Scientist: The target is inositol-1-monophosphatase from Thermotogota.

Target sequence: MEVICEAAVKAGKFALEKLGKIEKIDVKSHFSDVVTDVDYACQKMIVEIIKRKIPDAIFVLEEGKGGKSIPYAEKVFLIDPIDGTLNYSHSLPFFGVSIARLDKGQITEAAVYAPFSNELFYAKKGFGAFLNGKRIYNERQPSLKESLLVTGIPYDQNLFDWTFKSIYEVSKVVQEVRILGSAAVELCYVSCGRLDGYWEIGLKPWDIAAGVLIASESGIQISGIKGDFDLEKGEILASVKSIHEDLKRILGEIV

Starting minibinder: DDEEVLREEKVGDDIVSLERDKERNEYIVRINDRVVLHEISGEAKPYAERAFQIIVRLEKEDQ

Co-folded model of the target and the binder:
């Protein structure tokens, strides 16, 4: 088992064991401090497991005060210890552990573990994408009206008008637009054919880096909203090929 | 009956509604019979009423 897979599974199983067990903890910030504790524990587990096998690994962490820019180096790991923290804090069983390896700015290896369904998504650049060791490839070619899309709402309120306008316009031409609450798991669902596309703005690199590799290695087309995909811009459109250019045009025209 | 209409506003000949499925804690925004947004996670819960207001505004602009 690859070290990032071991790390993702171990942290995710720990998070699942702690799900719904925070009601007896008194903290000044209420459940956000408690969720932070589980996030930090998962992050620590992941770092320790990877460091044991790769002592010179460099980490870019959601939880922490270190630099948030991605260094141009080998063995850089982007970690989101619980993607879907709001779901997690409400005991809603839709969240995942997301780990991406970057080498000189390229995403080279990825693991996303969804503990509630015991599903490990894995990809290595040029090697394909896998769900629990079985190769996945999304061969769906729906029309726009036959497609099921997913998105999310960024925390930055300055992005709300664009976000809701995008939902309003896309909803006119697709089967339905959903919000599930975990970008990493949503991208994996697109990768294995449960969803047909995903878009979002206002993202951090650790939210999507792993899911992007898993999606691209499973045949999903990846772009930015208006241009090429740039991990640090925090904007993404990921979809099956048959609908990608239409979605990109619709989203790119929203002011 | 398990789906509760929380808000409703007429925009021209259309009715924009915000609904909640209490059993599943899901929120739906509709224009007439068309689902515009079906939120099935806790992430959108704090924004459900704001989503409704923005979608009402956008529907008015489209009229």
């Amino acid at each position: 088992m690859e070290v990032i897979c071991e790390a993702a599974v171990k942290a995710g199983k720990f998070a699942l064991e702690k799900l719904g067990k925070i009601e007896k903890i008194d903290v000044k910030s209420h459940f956000s401090d408690v969720v932070t504790d589980v996030d930090y524990a998962c992050q620590k587990m992941i770092v320790e497991i990877i460091k044991r096998k790769i002592p010179d690994a460099i980490f870019v962490l959601e939880e922490g005060k270190g630099g948030k820019s991605i260094p141009y180096a080998e063995k850089v790991f982007l970690i989101d210890p619980i993607d879907g923290t709001l779901n997690y804090s409400h005991s809603l069983p839709f969240f995942g552990v997301s780990i991406a390896r970057l080498d000189k700015g390229q995403i080279t290896e990825a693991a996303v573990y969804a503990p509630f369904s015991n599903e490990l998504f894995y990809a290595k650049k040029g090697f394909g994408a896998f769900l629990n060791g079985k190769r996945i490839y999304n061969e769906r070619q729906p029309s726009l009206k036959e497609s099921l899309l997913v998105t999310g709402i960024p925390y930055d309120q300055n992005l709300f008008d664009w976000t809701f306008k995008s939902i309003y316009e896309v909803s006119k031409v697709v089967q339905e637009v959903r919000i599930l609450g975990s970008a990493a798991v949503e991208l994996c669902y697109v990768s294995c054919g449960r969803l047909d596309g995903y878009w979002e703005i206002g993202l951090k690199p650790w939210d999507i880096a792993a899911g992007v590799l898993i999606a691209s290695e499973s045949g999903i087309q990846i772009s930015g909203i208006k241009g090429d995909f740039d991990l640090e811009k925090g904007e993404i459109l990921a979809s099956v090929k048959s609908i990608h250019e239409d979605l990109k045009r619709i989203l790119g025209e929203i002011v | 009956d398990d789906e509760e209409v929380l808000r409703e506003e007429k925009v021209g000949d259309d009715i924009v509604s915000l609904e909640r499925d209490k059993e599943r804690n899901e929120y739906i925004v509709r224009i007439n019979d068309r689902v515009v947004l079906h939120e099935i996670s806790g992430e959108a819960k704090p924004y459900a009423e704001r989503a409704f207001q923005i979608i009402v505004r956008l529907e008015k602009e489209d009229q």

All structures and effects on binding here are computed, not measured.

What does L37V do?

Colleague: It is predicted to weaken binding. Valine shortens a hydrophobic side chain on the binder's fourth strand, but neither design can be placed reliably on the target, so contacts cannot explain the result. The starting design remains the reference, our best so far.

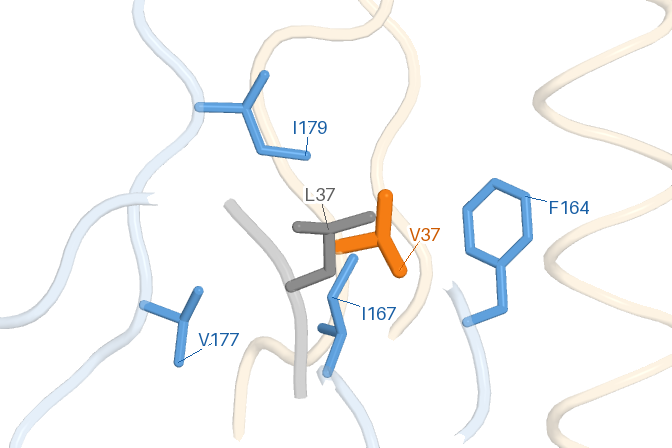
L37V near target Phe164, Ile167, Val177 and Ile179, with the old side chain gray, the new one orange and target residues blue. Each close-up shows one of several predicted models, with close polar atoms joined by dashes; the discussion ignores those that don't recur across predictions.

Scientist: And L58Y, in the binder's helix?

Colleague: That design is also a poorer predicted binder. Leucine becomes a larger aromatic residue, but the binder's placement is still too uncertain to suggest a cause.

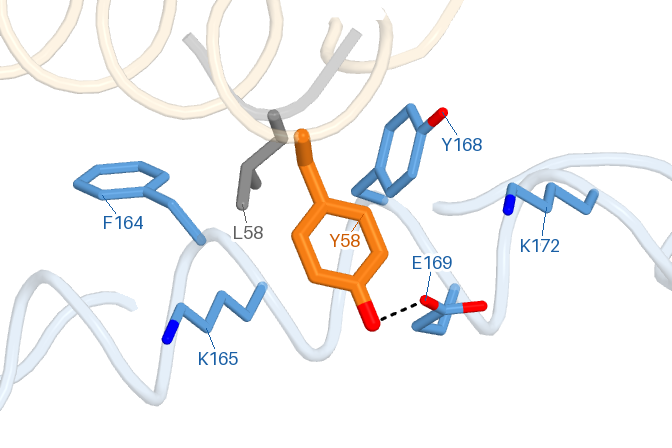
L58Y with target Phe164, Lys165, Tyr168, Glu169 and Lys172.

Scientist: What about H38R, on the fourth strand?

Colleague: The modelled interaction gets far stronger, and the complex now has a well-defined arrangement. Binder Arg38 forms a salt bridge with target Glu176 and lies against both it and target Arg178, despite the latter's like charge. Its backbone hydrogen-bonds to those of target Val177 and Ile179, as in paired strands. The long, positive side chain probably helps anchor that pairing. This becomes the reference.

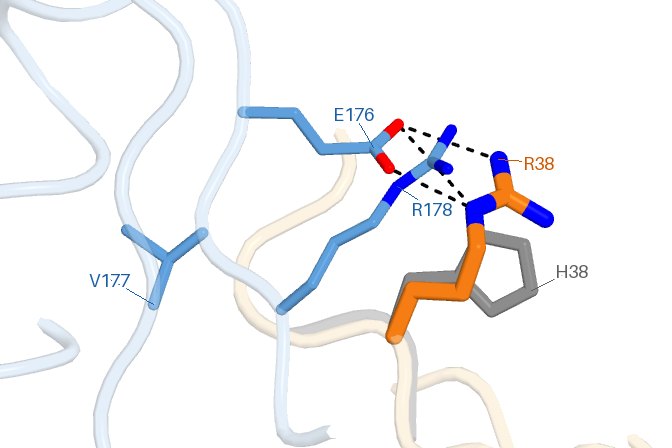
H38R with target Glu176, Val177 and Arg178.

Scientist: What happens on adding G42P?

Colleague: It is predicted to strengthen binding, and is carried forward. Glycine in this binder loop only grazes target Leu92, whereas proline rests against both His90 and Leu92. The ring adds nonpolar surface and may stiffen the loop, apparently outweighing a lost hydrogen bond between binder Tyr47 and target Ser32.

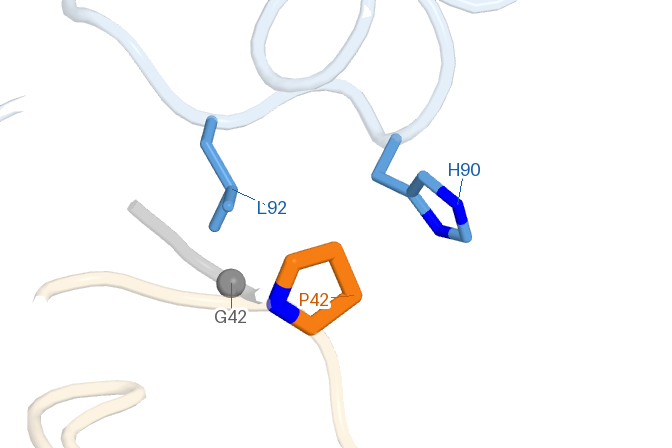
G42P beside target His90 and Leu92.

Scientist: How does E39I fare?

Colleague: It gives a better predicted binder. Either side chain at this strand position meets target Ile179, but isoleucine is plausibly a better partner for that hydrophobic residue than charged glutamate. Elsewhere, binder Arg34 gains a hydrogen bond to the backbone of target Ser171, binder Glu43 meets target His90, and binder Tyr47 regains its bond to target Ser32, while binder Arg50 loses one to target Gln157. The reference is now H38R+G42P+E39I.

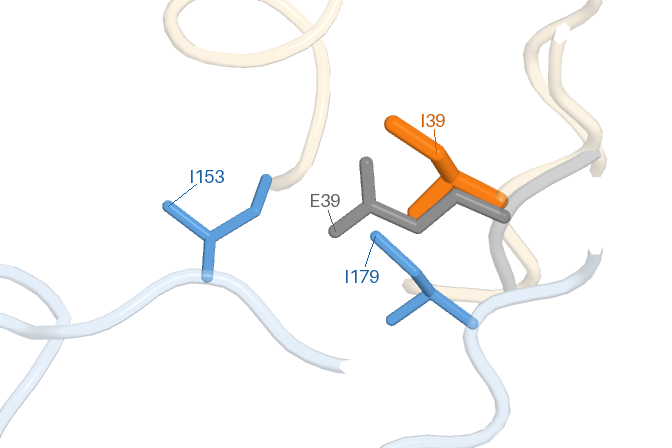
E39I with target Ile153 and Ile179.

Scientist: What does Y47N do in the helix?

Colleague: Predicted binding is about the same, so the reference keeps tyrosine. Binder Tyr47 hydrogen-bonds to target His30 and Ser32 and nestles against them, Ile153 and Phe160. Asparagine retains only the Ile153 contact. The contacts do not explain why losing so much costs so little.

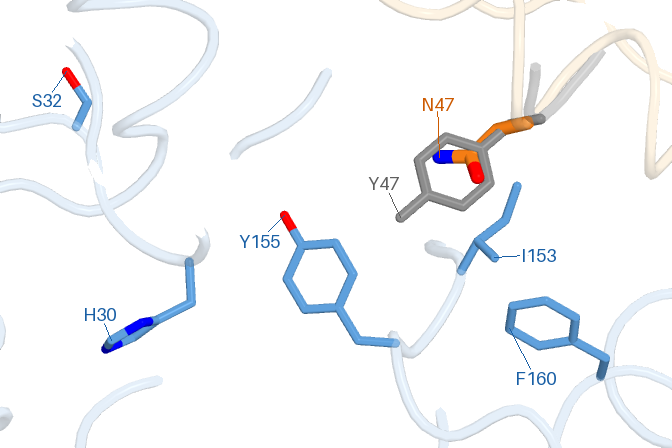
Y47N among target His30, Ser32, Ile153, Tyr155 and Phe160.

Scientist: Back on the fourth strand, what about V35I?

Colleague: The modelled interaction gets weaker. Valine and isoleucine both sit against target Glu176. The extra carbon may fit awkwardly, but the contacts show no clear cause.

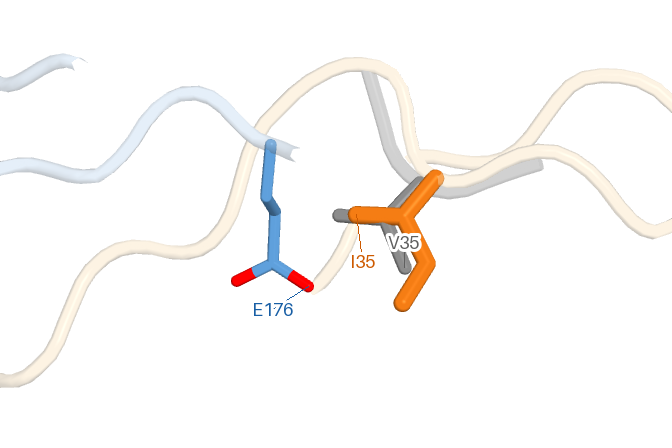
V35I beside target Glu176.

Scientist: And L37I?

Colleague: This is a poorer predicted binder than the reference. Binder Leu37 fits against a hydrophobic patch of target Ile167, Val177 and Ile179. Isoleucine keeps those partners and adds Arg178, yet binder Pro46 loses contact with target Phe31, and binder Tyr47 loses its hydrogen bond to target His30. Branching nearer the backbone may shift how the binder sits.

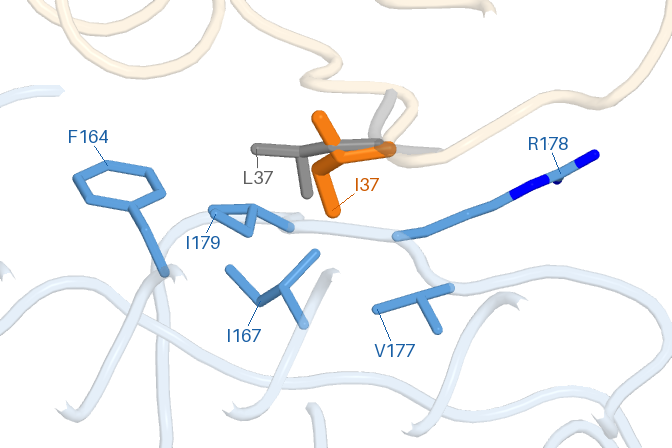
L37I with target Phe164, Ile167, Val177, Arg178 and Ile179.

Scientist: How does I40V compare?

Colleague: The modelled interaction is essentially unchanged, and the reference stays. Valine preserves the strand's backbone hydrogen bond to target Ile179 and its contact with Leu180. It no longer reaches target Leu92, and binder Pro42 comes away from target His90, so those contacts seem dispensable in this design.

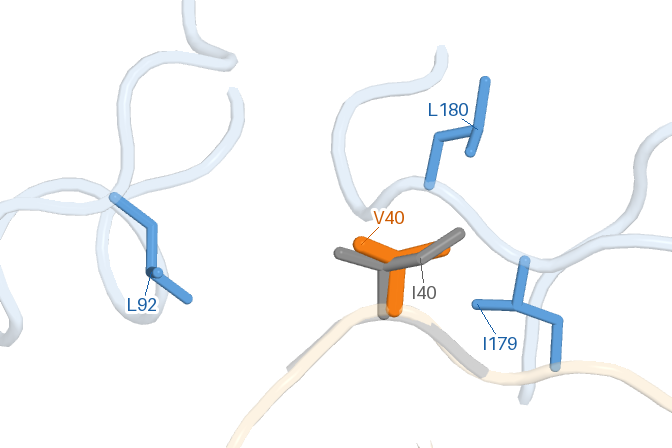
I40V with target Leu92, Ile179 and Leu180.

Scientist: What comes of L37N?

Colleague: It is predicted to weaken binding greatly. Where leucine covers target Ile167, Val177 and Ile179, the asparagine design has no dependable docking arrangement. A polar amide is probably costly to bury against that patch. Since isoleucine and valine also fall short, shape seems to matter here as well as hydrophobicity.

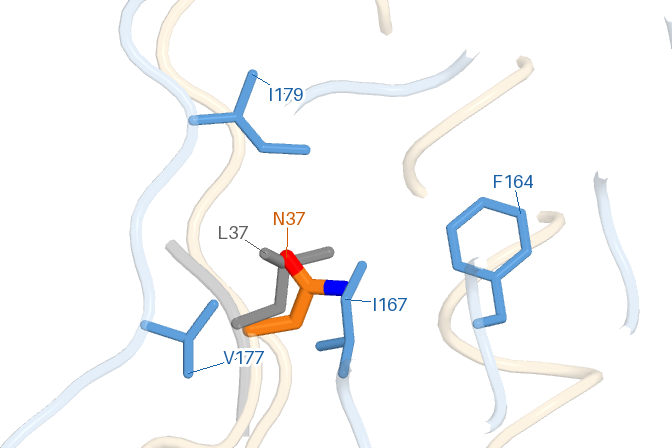
L37N laid onto the earlier design's pose, with target Phe164, Ile167, Val177 and Ile179.

Scientist: What about R34Y, earlier in that strand?

Colleague: The design is a far poorer predicted binder. Binder Arg34 hydrogen-bonds to target Ser171, including its backbone, and lies along Lys172. Tyrosine merely brushes both residues. Its rigid ring and single hydroxyl probably cannot replace arginine's flexible reach and multiple hydrogen-bond donors.

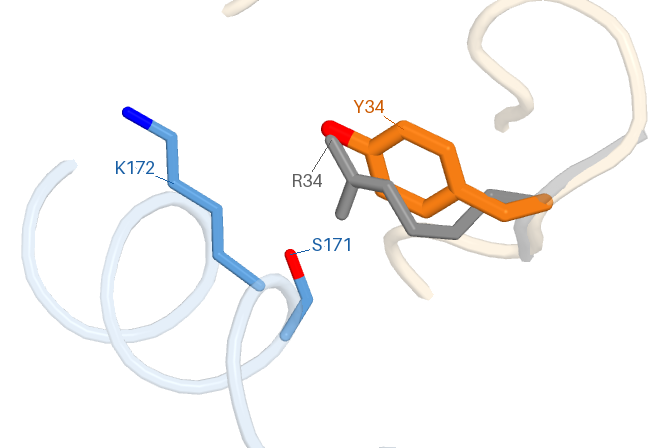
R34Y beside target Ser171 and Lys172.

Scientist: And V35A?

Colleague: Binding is predicted to weaken. Alanine still touches target Glu176, but neighbouring binder Arg34 loses its contact with target Lys172. Together with the isoleucine result, this suggests that valine's intermediate size suits the site.

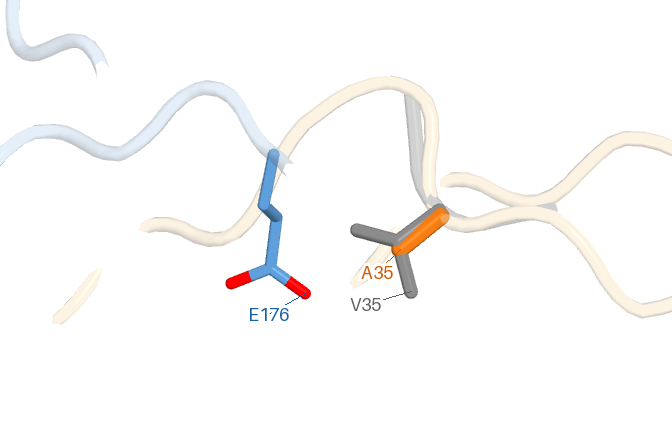
V35A with target Glu176.

Scientist: What does V36T do next door?

Colleague: It makes the modelled interaction weaker. Both residues rest against target Ser171, so the contacts offer no explanation. Threonine swaps a methyl for a hydroxyl, which may give up water without gaining a hydrogen bond in return.

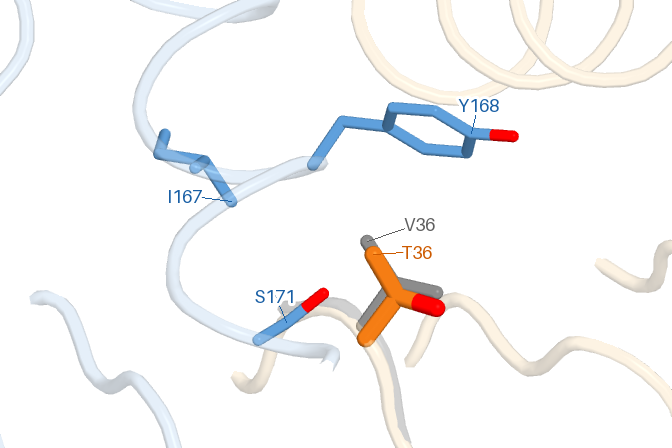
V36T near target Ile167, Tyr168 and Ser171.

Scientist: How does R57P turn out?

Colleague: It yields a much poorer predicted binder. Binder Arg57 forms a salt bridge with target Asp161, while proline makes no lasting contact with the target. Proline also lacks the backbone hydrogen that a helix uses for bonding, so it may distort the binder's helix. This mutation cannot separate the two effects.

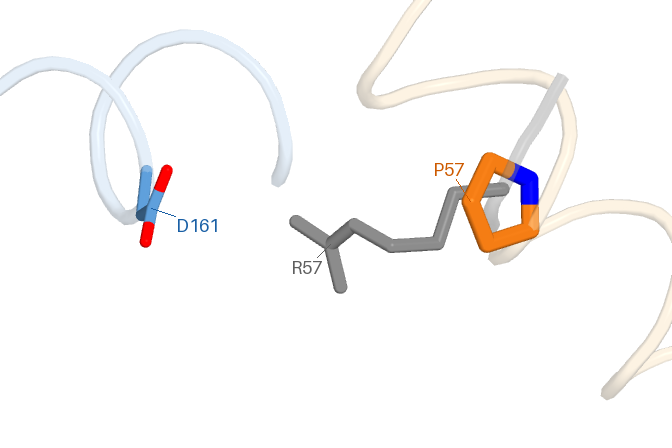
R57P beside target Asp161.

Scientist: What happens with R38H, restoring the starting residue?

Colleague: The modelled interaction gets far weaker. Histidine keeps the backbone hydrogen bonds to target Val177 and Ile179, but loses the salt bridge to Glu176 and the close fit against Glu176 and Arg178. The arginine side chain therefore seems important beyond the strand pairing, even with G42P+E39I present.

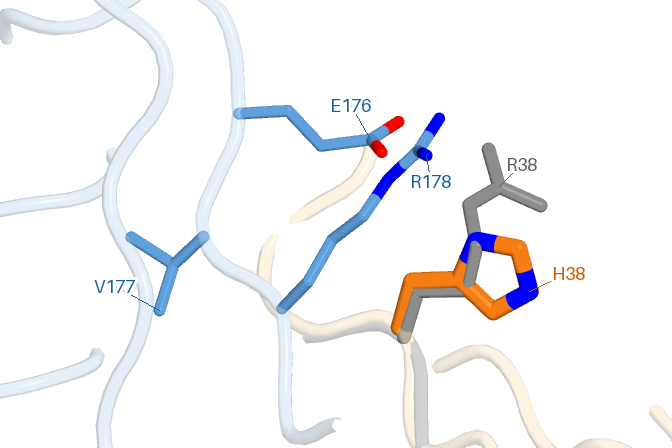
R38H with target Glu176, Val177 and Arg178.

Scientist: And V35D?

Colleague: That is predicted to weaken binding sharply. Valine's contact with target Glu176 gives way to a negative charge close to that glutamate, and binder Pro42 loses contact with target His90. Repulsion would explain why aspartate costs more here than alanine or isoleucine.

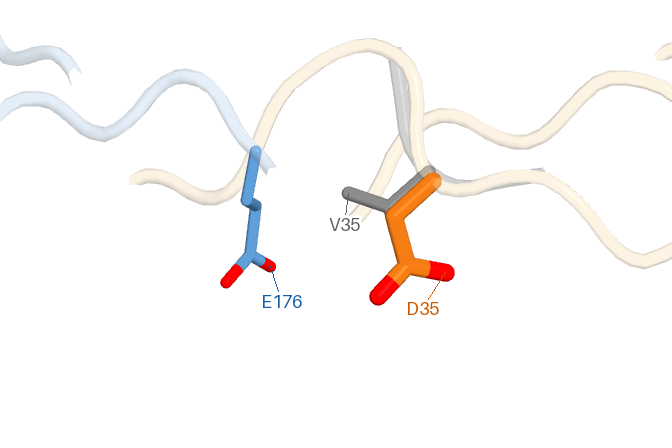
V35D beside target Glu176.

Scientist: Which design is best overall?

Colleague: The reference carrying H38R+G42P+E39I. It is a far better predicted binder than the start, with a confidently modelled interface.

Its sequence is: DDEEVLREEKVGDDIVSLERDKERNEYIVRINDRVVLRIISPEAKPYAERAFQIIVRLEKEDQ

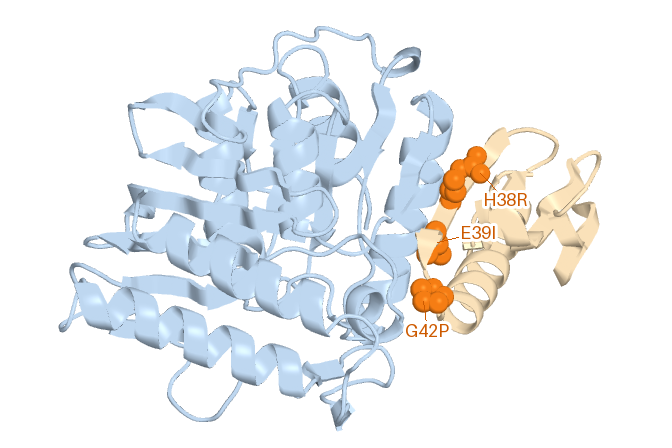
The whole final complex, with the target pale blue, the binder pale orange and the side chains of H38R+G42P+E39I as orange spheres.

Scientist: So what does this target want from a binder?

Colleague: The predictions favor a strand that pairs with target Val177 and Ile179 through the backbone of binder positions 38 and 40. On it, they favor arginine at 38 to meet target Glu176, leucine at 37 for the hydrophobic patch, and arginine at 34 to hydrogen-bond with target Ser171. Valines at 35 and 36, isoleucine at 39 and a loop proline at 42 are preferred among the residues tried, while 40 accepts isoleucine or valine.

In the binder's helix, they favor keeping Arg57 opposite target Asp161, whereas position 47 tolerates asparagine. The helix also covers target Phe164 and Tyr168, though no mutation of the final design probes those contacts.

The changes to avoid most, by these predictions, are a negative charge at 35, a polar residue at 37, loss of the arginine at 34 or 38, and proline at 57. Even conservative swaps at 35 to 37 are expected to weaken binding.